User: An asparagine sits on a strand of my target, the DUF3052 domain-containing protein, just where a helix of my 82-residue minibinder meets it.

The target: MSATAGQADGVRSPADRFGIEPGMVVMEMGYDDDVDEDLRESLAERCGELVDEDTDEVVDAVLLWYRDGDGDLFELLTDALGPLADTGVVWLLTPKAGRDGHVEPSEVSESAPTAGLQQTSTVNAGKDWTAARLVSPRGAKKK

The starting binder: SNNGLKLKMKYFLDSGKEVEVEIDEKLAEKFPEEAQKVIRKYAGKHLSNSMEFFSELSEEDFDEVNELVEKLAKEEAAKLAQ

Modelled complex:
Amino acid sequence: MSATAGQADGVRSPADRFGIEPGMVVMEMGYDDDVDEDLRESLAERCGELVDEDTDEVVDAVLLWYRDGDGDLFELLTDALGPLADTGVVWLLTPKAGRDGHVEPSEVSESAPTAGLQQTSTVNAGKDWTAARLVSPRGAKKK
Amino acid sequence: SNNGLKLKMKYFLDSGKEVEVEIDEKLAEKFPEEAQKVIRKYAGKHLSNSMEFFSELSEEDFDEVNELVEKLAKEEAAKLAQ
């Protein structure tokens, strides 16, 4: 007898952990073949689909897959802020320690405030990735 | 190991409130075994961003460890609010 317990019982989906709700516009940056496809599909299932950087919509959240070697984090965060709603969130996804492209967290600590983003919580993003929740101070004012 | 050595790290609550969490060897015993190895790796250090600690954790340990650390952070925040 084999029983798989707990997956439906009290388990928060990735969409719940990332606060993604139906109707939200979510922009994806940095997609490549190393992303966590189960995670991104779970989020897309909740909000409909992920839009890319060419969107001219205001977005409620940004998923930024960022690896060491992808360029200047400050510049990418500034790019993410462009279409981001005042109440929006940037989810910064970086490879875990020991993985190709691992990002030193000090880089996040320096770049996020410089781009005008405040780090809040860190969230489980699967096997190979860690997610940091970054919020715009504009959202804090406009609640 | 040295009982006076602790892992200290800045932890961000969902609100964005920044608190310092300290994990000594006794407290580390409450964590999963693989997380204890990470705690020992950083013993005596003061991490300016808890992401450094969390990026070392397996997917399987992440939520349990974060729950424990968040509890410590909330207790510390409650002390500061007094």

How do they fit together?

Model: That asparagine is target N124, met by binder E59, F62 and D63. Binder F12 and D14 lie against target Q119 to S121, while binder N49 and M51 rest on target P105. These structures are modelled, so read every effect on binding as a prediction.

User: With this as the working design, would the mutation L57→D strengthen binding?

Model: No, predicted binding weakens greatly. Binder L57, in a loop, hydrogen-bonds to target K96 through its backbone. Aspartate could do that too, yet the variant finds no reliable placement, so that contact doesn't explain the loss.

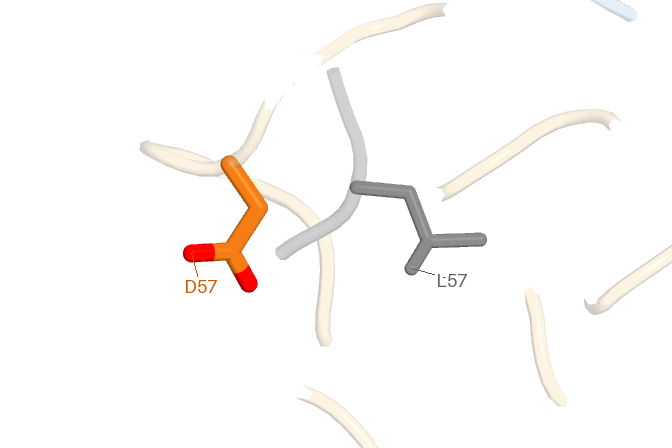
L57→D on the earlier pose, old side chain gray and new orange, with no target residue (otherwise blue) near enough to draw. These views use one predicted model apiece and draw its polar contacts as dashes; only those that persist from model to model count as bonds in the text.

User: Is F62→M deleterious to binding?

Model: Yes, it is predicted to be deleterious. On binder helix 4, F62 covers target T122, V123, N124 and T130. Methionine loses T130, and new bonds elsewhere don't compensate. A broad ring probably fills this surface better than a flexible chain.

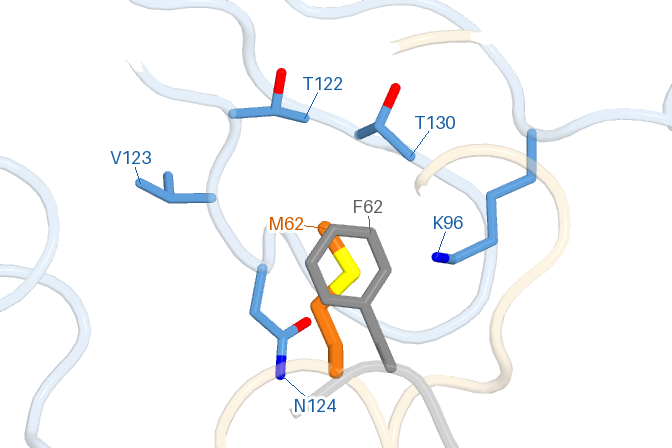
F62→M beside target T122, V123, N124 and T130.

User: Does D63→M make a better or a worse binder?

Model: A far worse one, as modelled. Binder D63 hydrogen-bonds to target N124, and the variant has no dependable pose. Methionine is presumably a poor substitute for that polar partner.

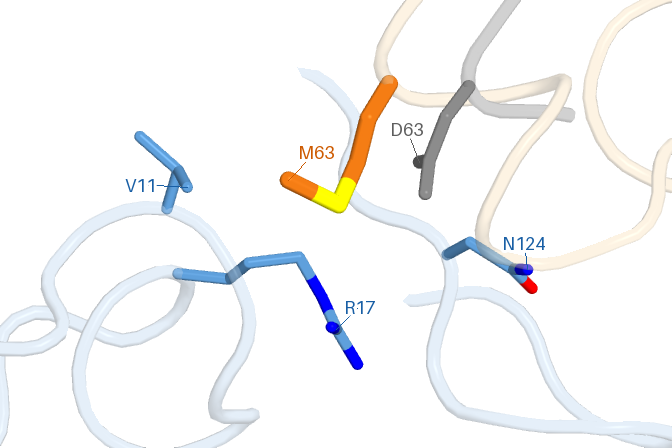
D63→M with target V11, R17 and N124.

User: Do L13→I, E59→L and F62→Y leave binding intact?

Model: No, they severely impair predicted binding, leaving the placement uncertain. Binder L13 only grazes the target, but E59 meets target N124, G126 and K127, beside the phenylalanine's patch. Removing a charge or adding a hydroxyl there might hurt; this round cannot separate them.

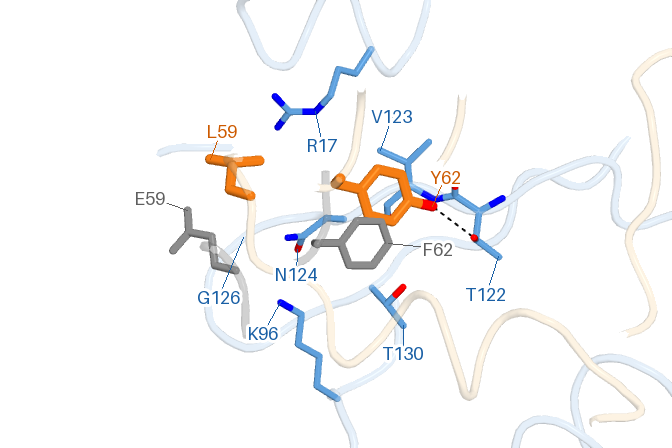
F62→Y and E59→L near target T122, N124, G126 and T130.

User: If the binder carried F12→I, would binding get stronger?

Model: Yes, it is expected to get stronger, and the working design takes I12. On binder strand 1, isoleucine keeps target T120 but gives up Q119. Binder D14 gains hydrogen bonds to target T120 and the S121 backbone, plus a salt bridge to R133. The smaller side chain may let that loop settle closer.

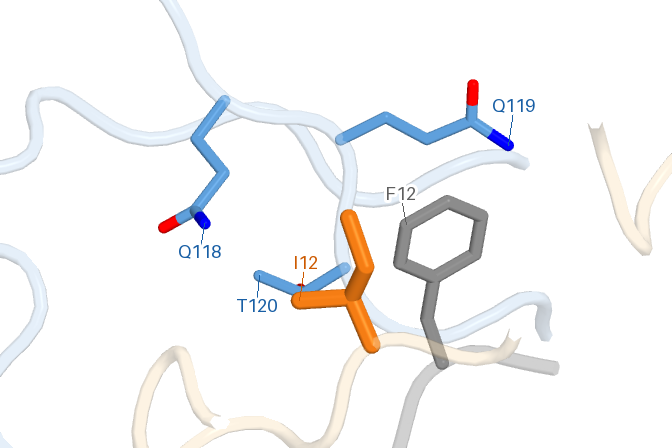
F12→I beside target Q118, Q119 and T120.

User: Is E56→K deleterious?

Model: Yes, strongly so in the prediction. E56, on binder helix 3, leans on target A97; with lysine, no clear pose emerges. Repulsion from neighbouring target K96 is one possible reason.

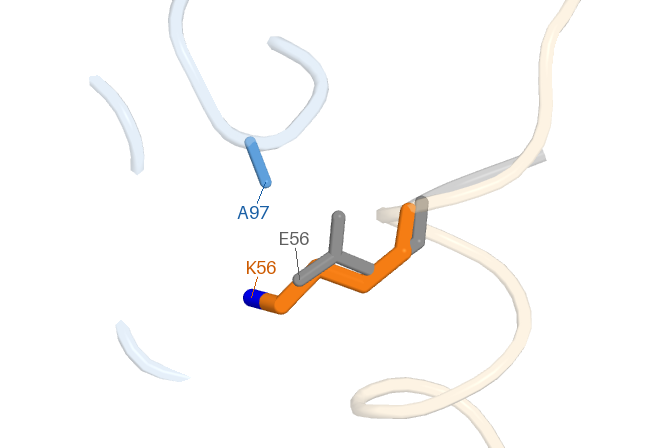
E56→K with target A97.

User: Is the binder better or worse with N49→H, E59→D and F62→W?

Model: Much worse, by prediction, with no trustworthy placement. Binder N49 hydrogen-bonds to target S109, Q119 and the P105 backbone, a geometry histidine may not match. The other mutations alter partners of target N124, so the cause stays open.

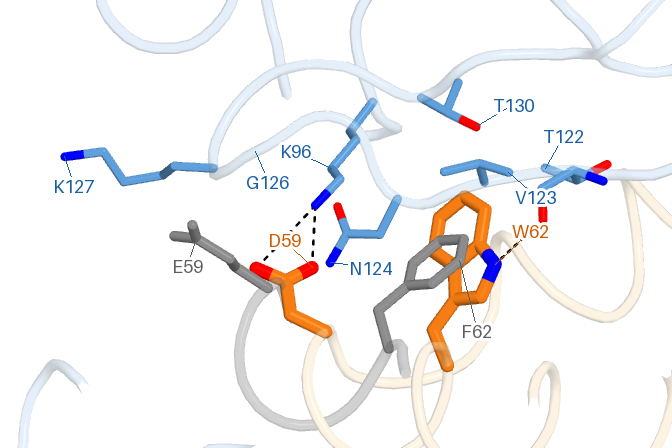
F62→W and E59→D near target T122, N124, K127 and T130.

User: Does G16→D leave binding intact?

Model: No, computed binding is badly impaired. G16, on binder strand 2, only brushes target Q118, yet the variant cannot be placed reliably. The contacts say little; perhaps the position needs glycine's small size or backbone freedom.

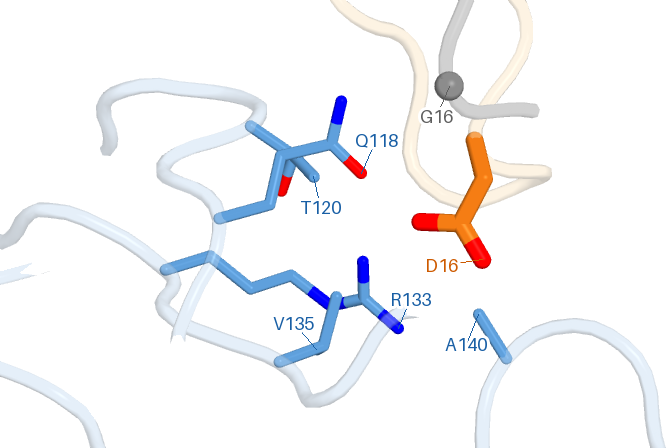
G16→D with target Q118, T120 and R133.

User: Would S55→N, N66→Q and A81→E strengthen binding?

Model: Yes, predicted binding strengthens, and all three join the working design. Binder N55 keeps the backbone bond to target A97 while reaching H102 and hydrogen-bonding to T130. Binder Q66 loses a bond to the target T122 backbone, and binder position 81 has no lasting contact either way. The longer polar side chain at 55 is a plausible contributor, though it isn't tested alone.

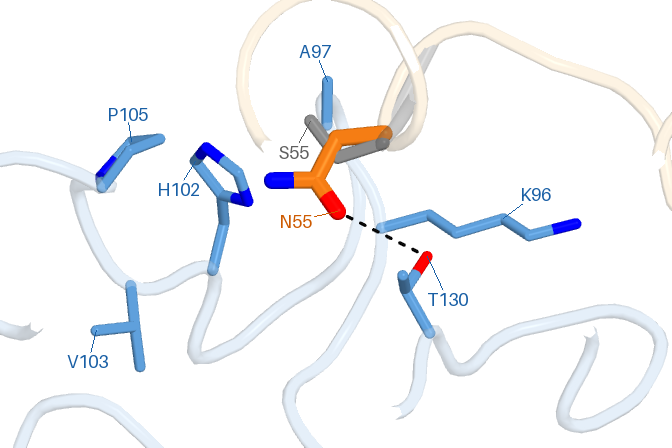
S55→N among target A97, H102 and T130.

User: Are I12→F, N55→S and E59→D deleterious together?

Model: Yes, the modelled loss is large. Binder S55 gives up target H102 and T130, while binder F12 trades target Q118 for Q119. The shorter binder D59 adds a hydrogen bond to target N124 but loses G126. Undoing earlier mutations may explain part of the drop.

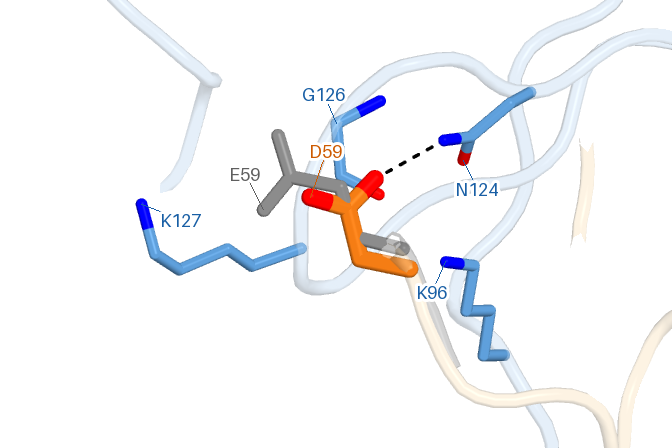
E59→D with target K96, N124, G126 and K127.

User: And I12→F and N55→S with E56→K: better or worse?

Model: Far worse, as predicted. Binder K56 skims target A97, as the glutamate does. Binder F12 gains a backbone bond to target S121, but binder D14 loses its hydrogen bonds to target T120 and S121, and serine again misses target H102 and T130. Those losses may outweigh the gains.

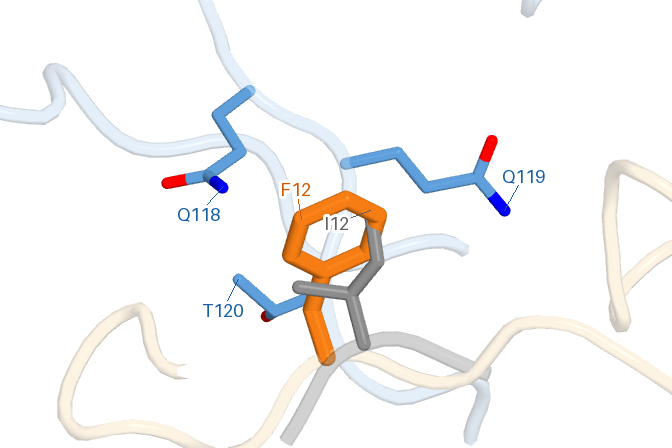
I12→F beside target Q118, Q119 and T120.

User: Does F62→L leave binding intact?

Model: No, it is expected to impair binding severely. Leucine retains only target T122, losing V123, N124 and T130, and the binder sits differently. As with methionine, being hydrophobic seems insufficient without the ring's breadth.

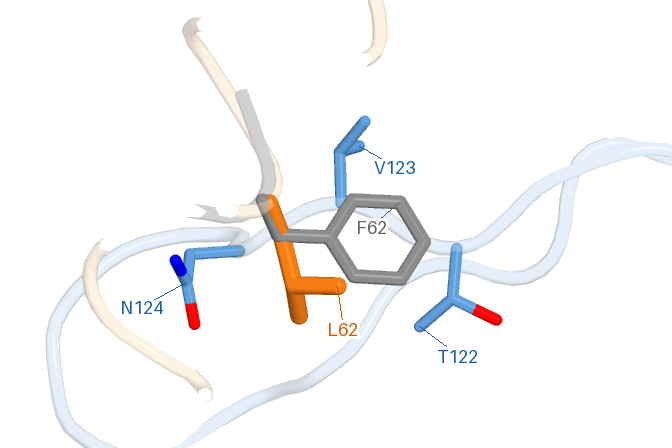
F62→L with target T122, V123 and N124.

User: Would binding get stronger with N49→F, N55→S and E59→D?

Model: No, predicted binding falls sharply. Binder F49 spreads over target V108, S109, A112, P113 and Q119 but lacks asparagine's hydrogen bonds. The binder shifts: its D59 pairs with target K96, its S55 loses the bond to target A97, and its D14 loses those to target T120 and S121. Extra packing apparently doesn't replace these polar links.

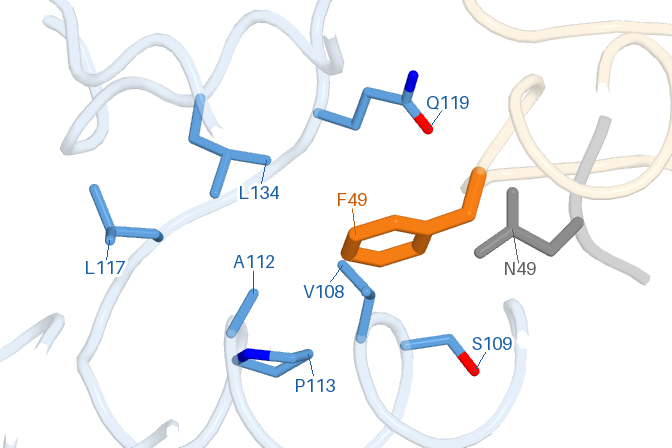
N49→F among target V108, S109, A112, P113 and Q119.

User: Are D14→E, E52→A and N55→A deleterious?

Model: Yes, heavily in the model, with no convincing pose. Binder E52 hardly meets the target. Lengthening binder D14 could misalign its bonds to target T120, S121 and R133, and alanine at binder 55 has no side-chain bond to offer target T130.

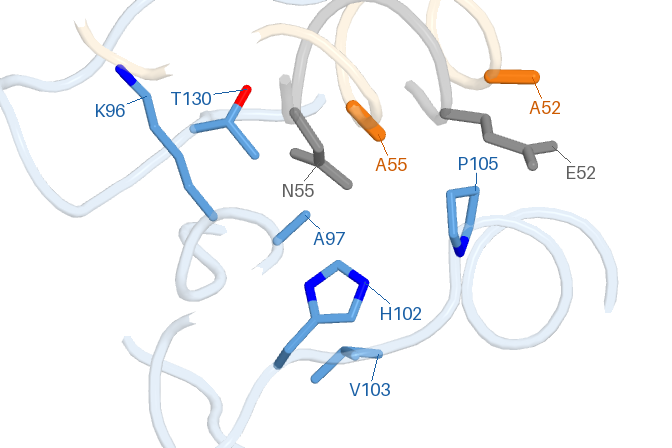
N55→A and E52→A near target A97, H102, P105 and T130.

User: Do Y11→V, E52→K and L57→F give a better or a worse binder?

Model: A much worse one is predicted, and its placement is unresolved. Binder Y11 and E52 only graze target S121 and P105, respectively, and binder L57 bonds through its backbone, so the contacts offer no clear explanation.

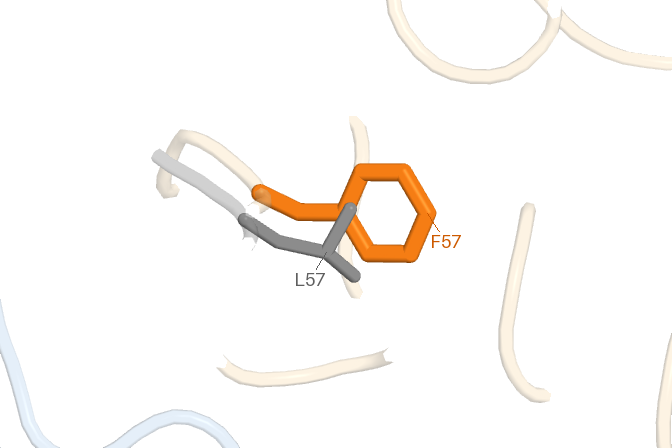
L57→F, with no target residue near enough to draw.

User: Does binding stay intact with I12→S, F54→H and Q66→I?

Model: No, modelled binding suffers greatly, with no reliable pose. Binder I12 rests against target Q118 and T120, and binder F54 against target T122; binder Q66 is peripheral. Making the two packing residues more polar may loosen their hold on the strand.

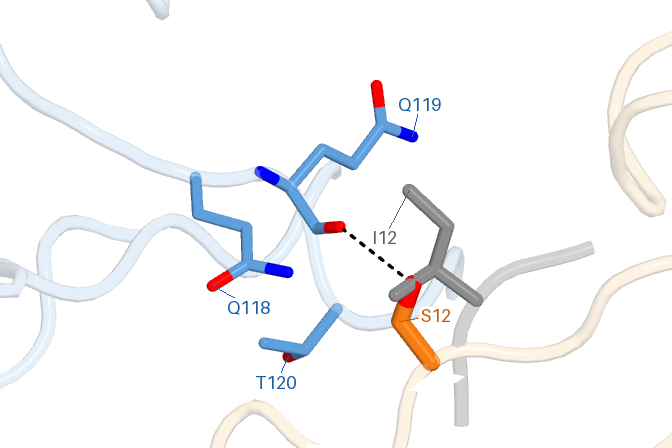
I12→S beside target Q118, Q119 and T120.

User: Would N49→V alone strengthen binding?

Model: No, it is predicted to weaken it greatly. Valine still touches target P105 and S109, but the hydrogen bonds to them and to Q119 vanish. Binder N55 also loses its bond to target A97 and its contact with H102, suggesting that the amide at binder 49 helps position the adjoining helix.

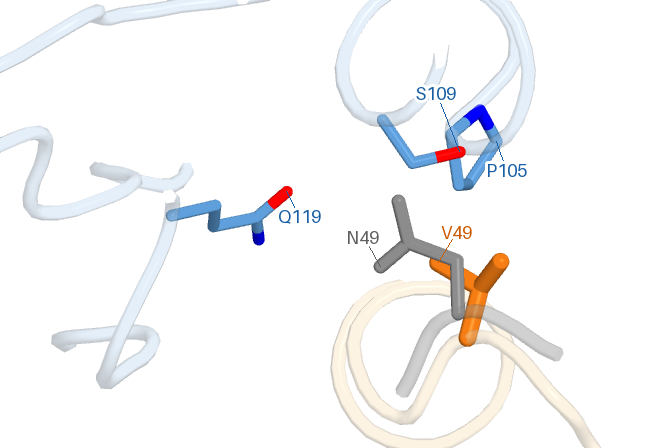
N49→V with target P105, S109 and Q119.

User: Is a round of L13→H, M51→Y and F62→N deleterious?

Model: Yes, the computed penalty is large, and the pose is uncertain. Binder M51 nestles among target P105, V108, Q119 and A132, where tyrosine may be too bulky. Binder 62 also loses its ring, while binder L13 has little contact to lose. No single mutation can be blamed.

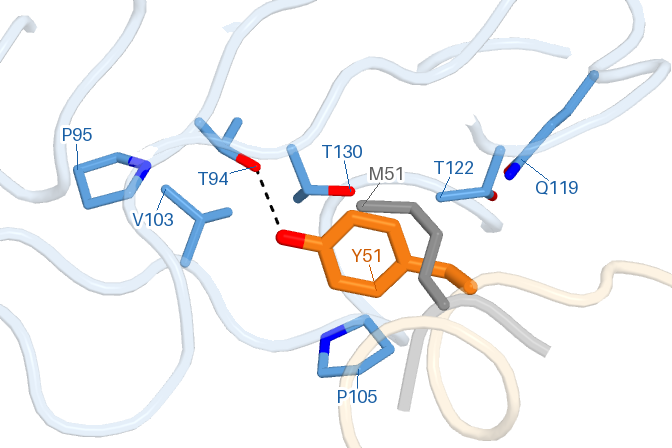
M51→Y near target T94, P105, Q119 and T122.

User: Which design comes out best overall?

Model: The working design carrying F12→I, S55→N, N66→Q and A81→E. It is predicted to bind far better than the start, with a confidently modelled interface.

Its sequence: SNNGLKLKMKYILDSGKEVEVEIDEKLAEKFPEEAQKVIRKYAGKHLSNSMEFFNELSEEDFDEVQELVEKLAKEEAAKLEQ

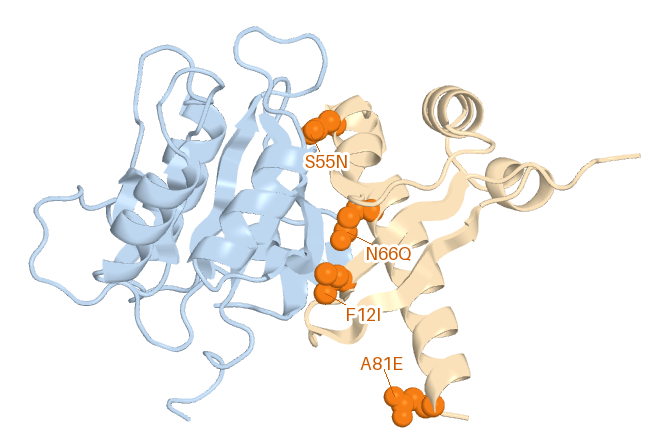
The final complex, target pale blue and binder pale orange, with the changed side chains as orange spheres.

User: What does this target want from a binder?

Model: The predictions favor hydrophobic packing bordered by short polar side chains. For packing, they favor phenylalanine at binder 62, over target T122 to N124 and T130, and isoleucine at binder 12 against target T120. Binder M51 and F54 add to it, though neither is tested alone.

On the polar side, they favor binder N49 bonding to target P105, S109 and Q119, and binder D63 pairing with target N124 and R17. With less direct evidence, they favor binder D14 at target T120, S121 and R133, binder N55 at target A97, H102 and T130, and binder E59 along target N124, G126 and K127.

They argue against replacing the binder's ring at 62 with leucine or methionine, putting hydrophobic residues at 49 or 63, or introducing aspartate at 16 or 57 or lysine at 56, even though those last positions make little contact.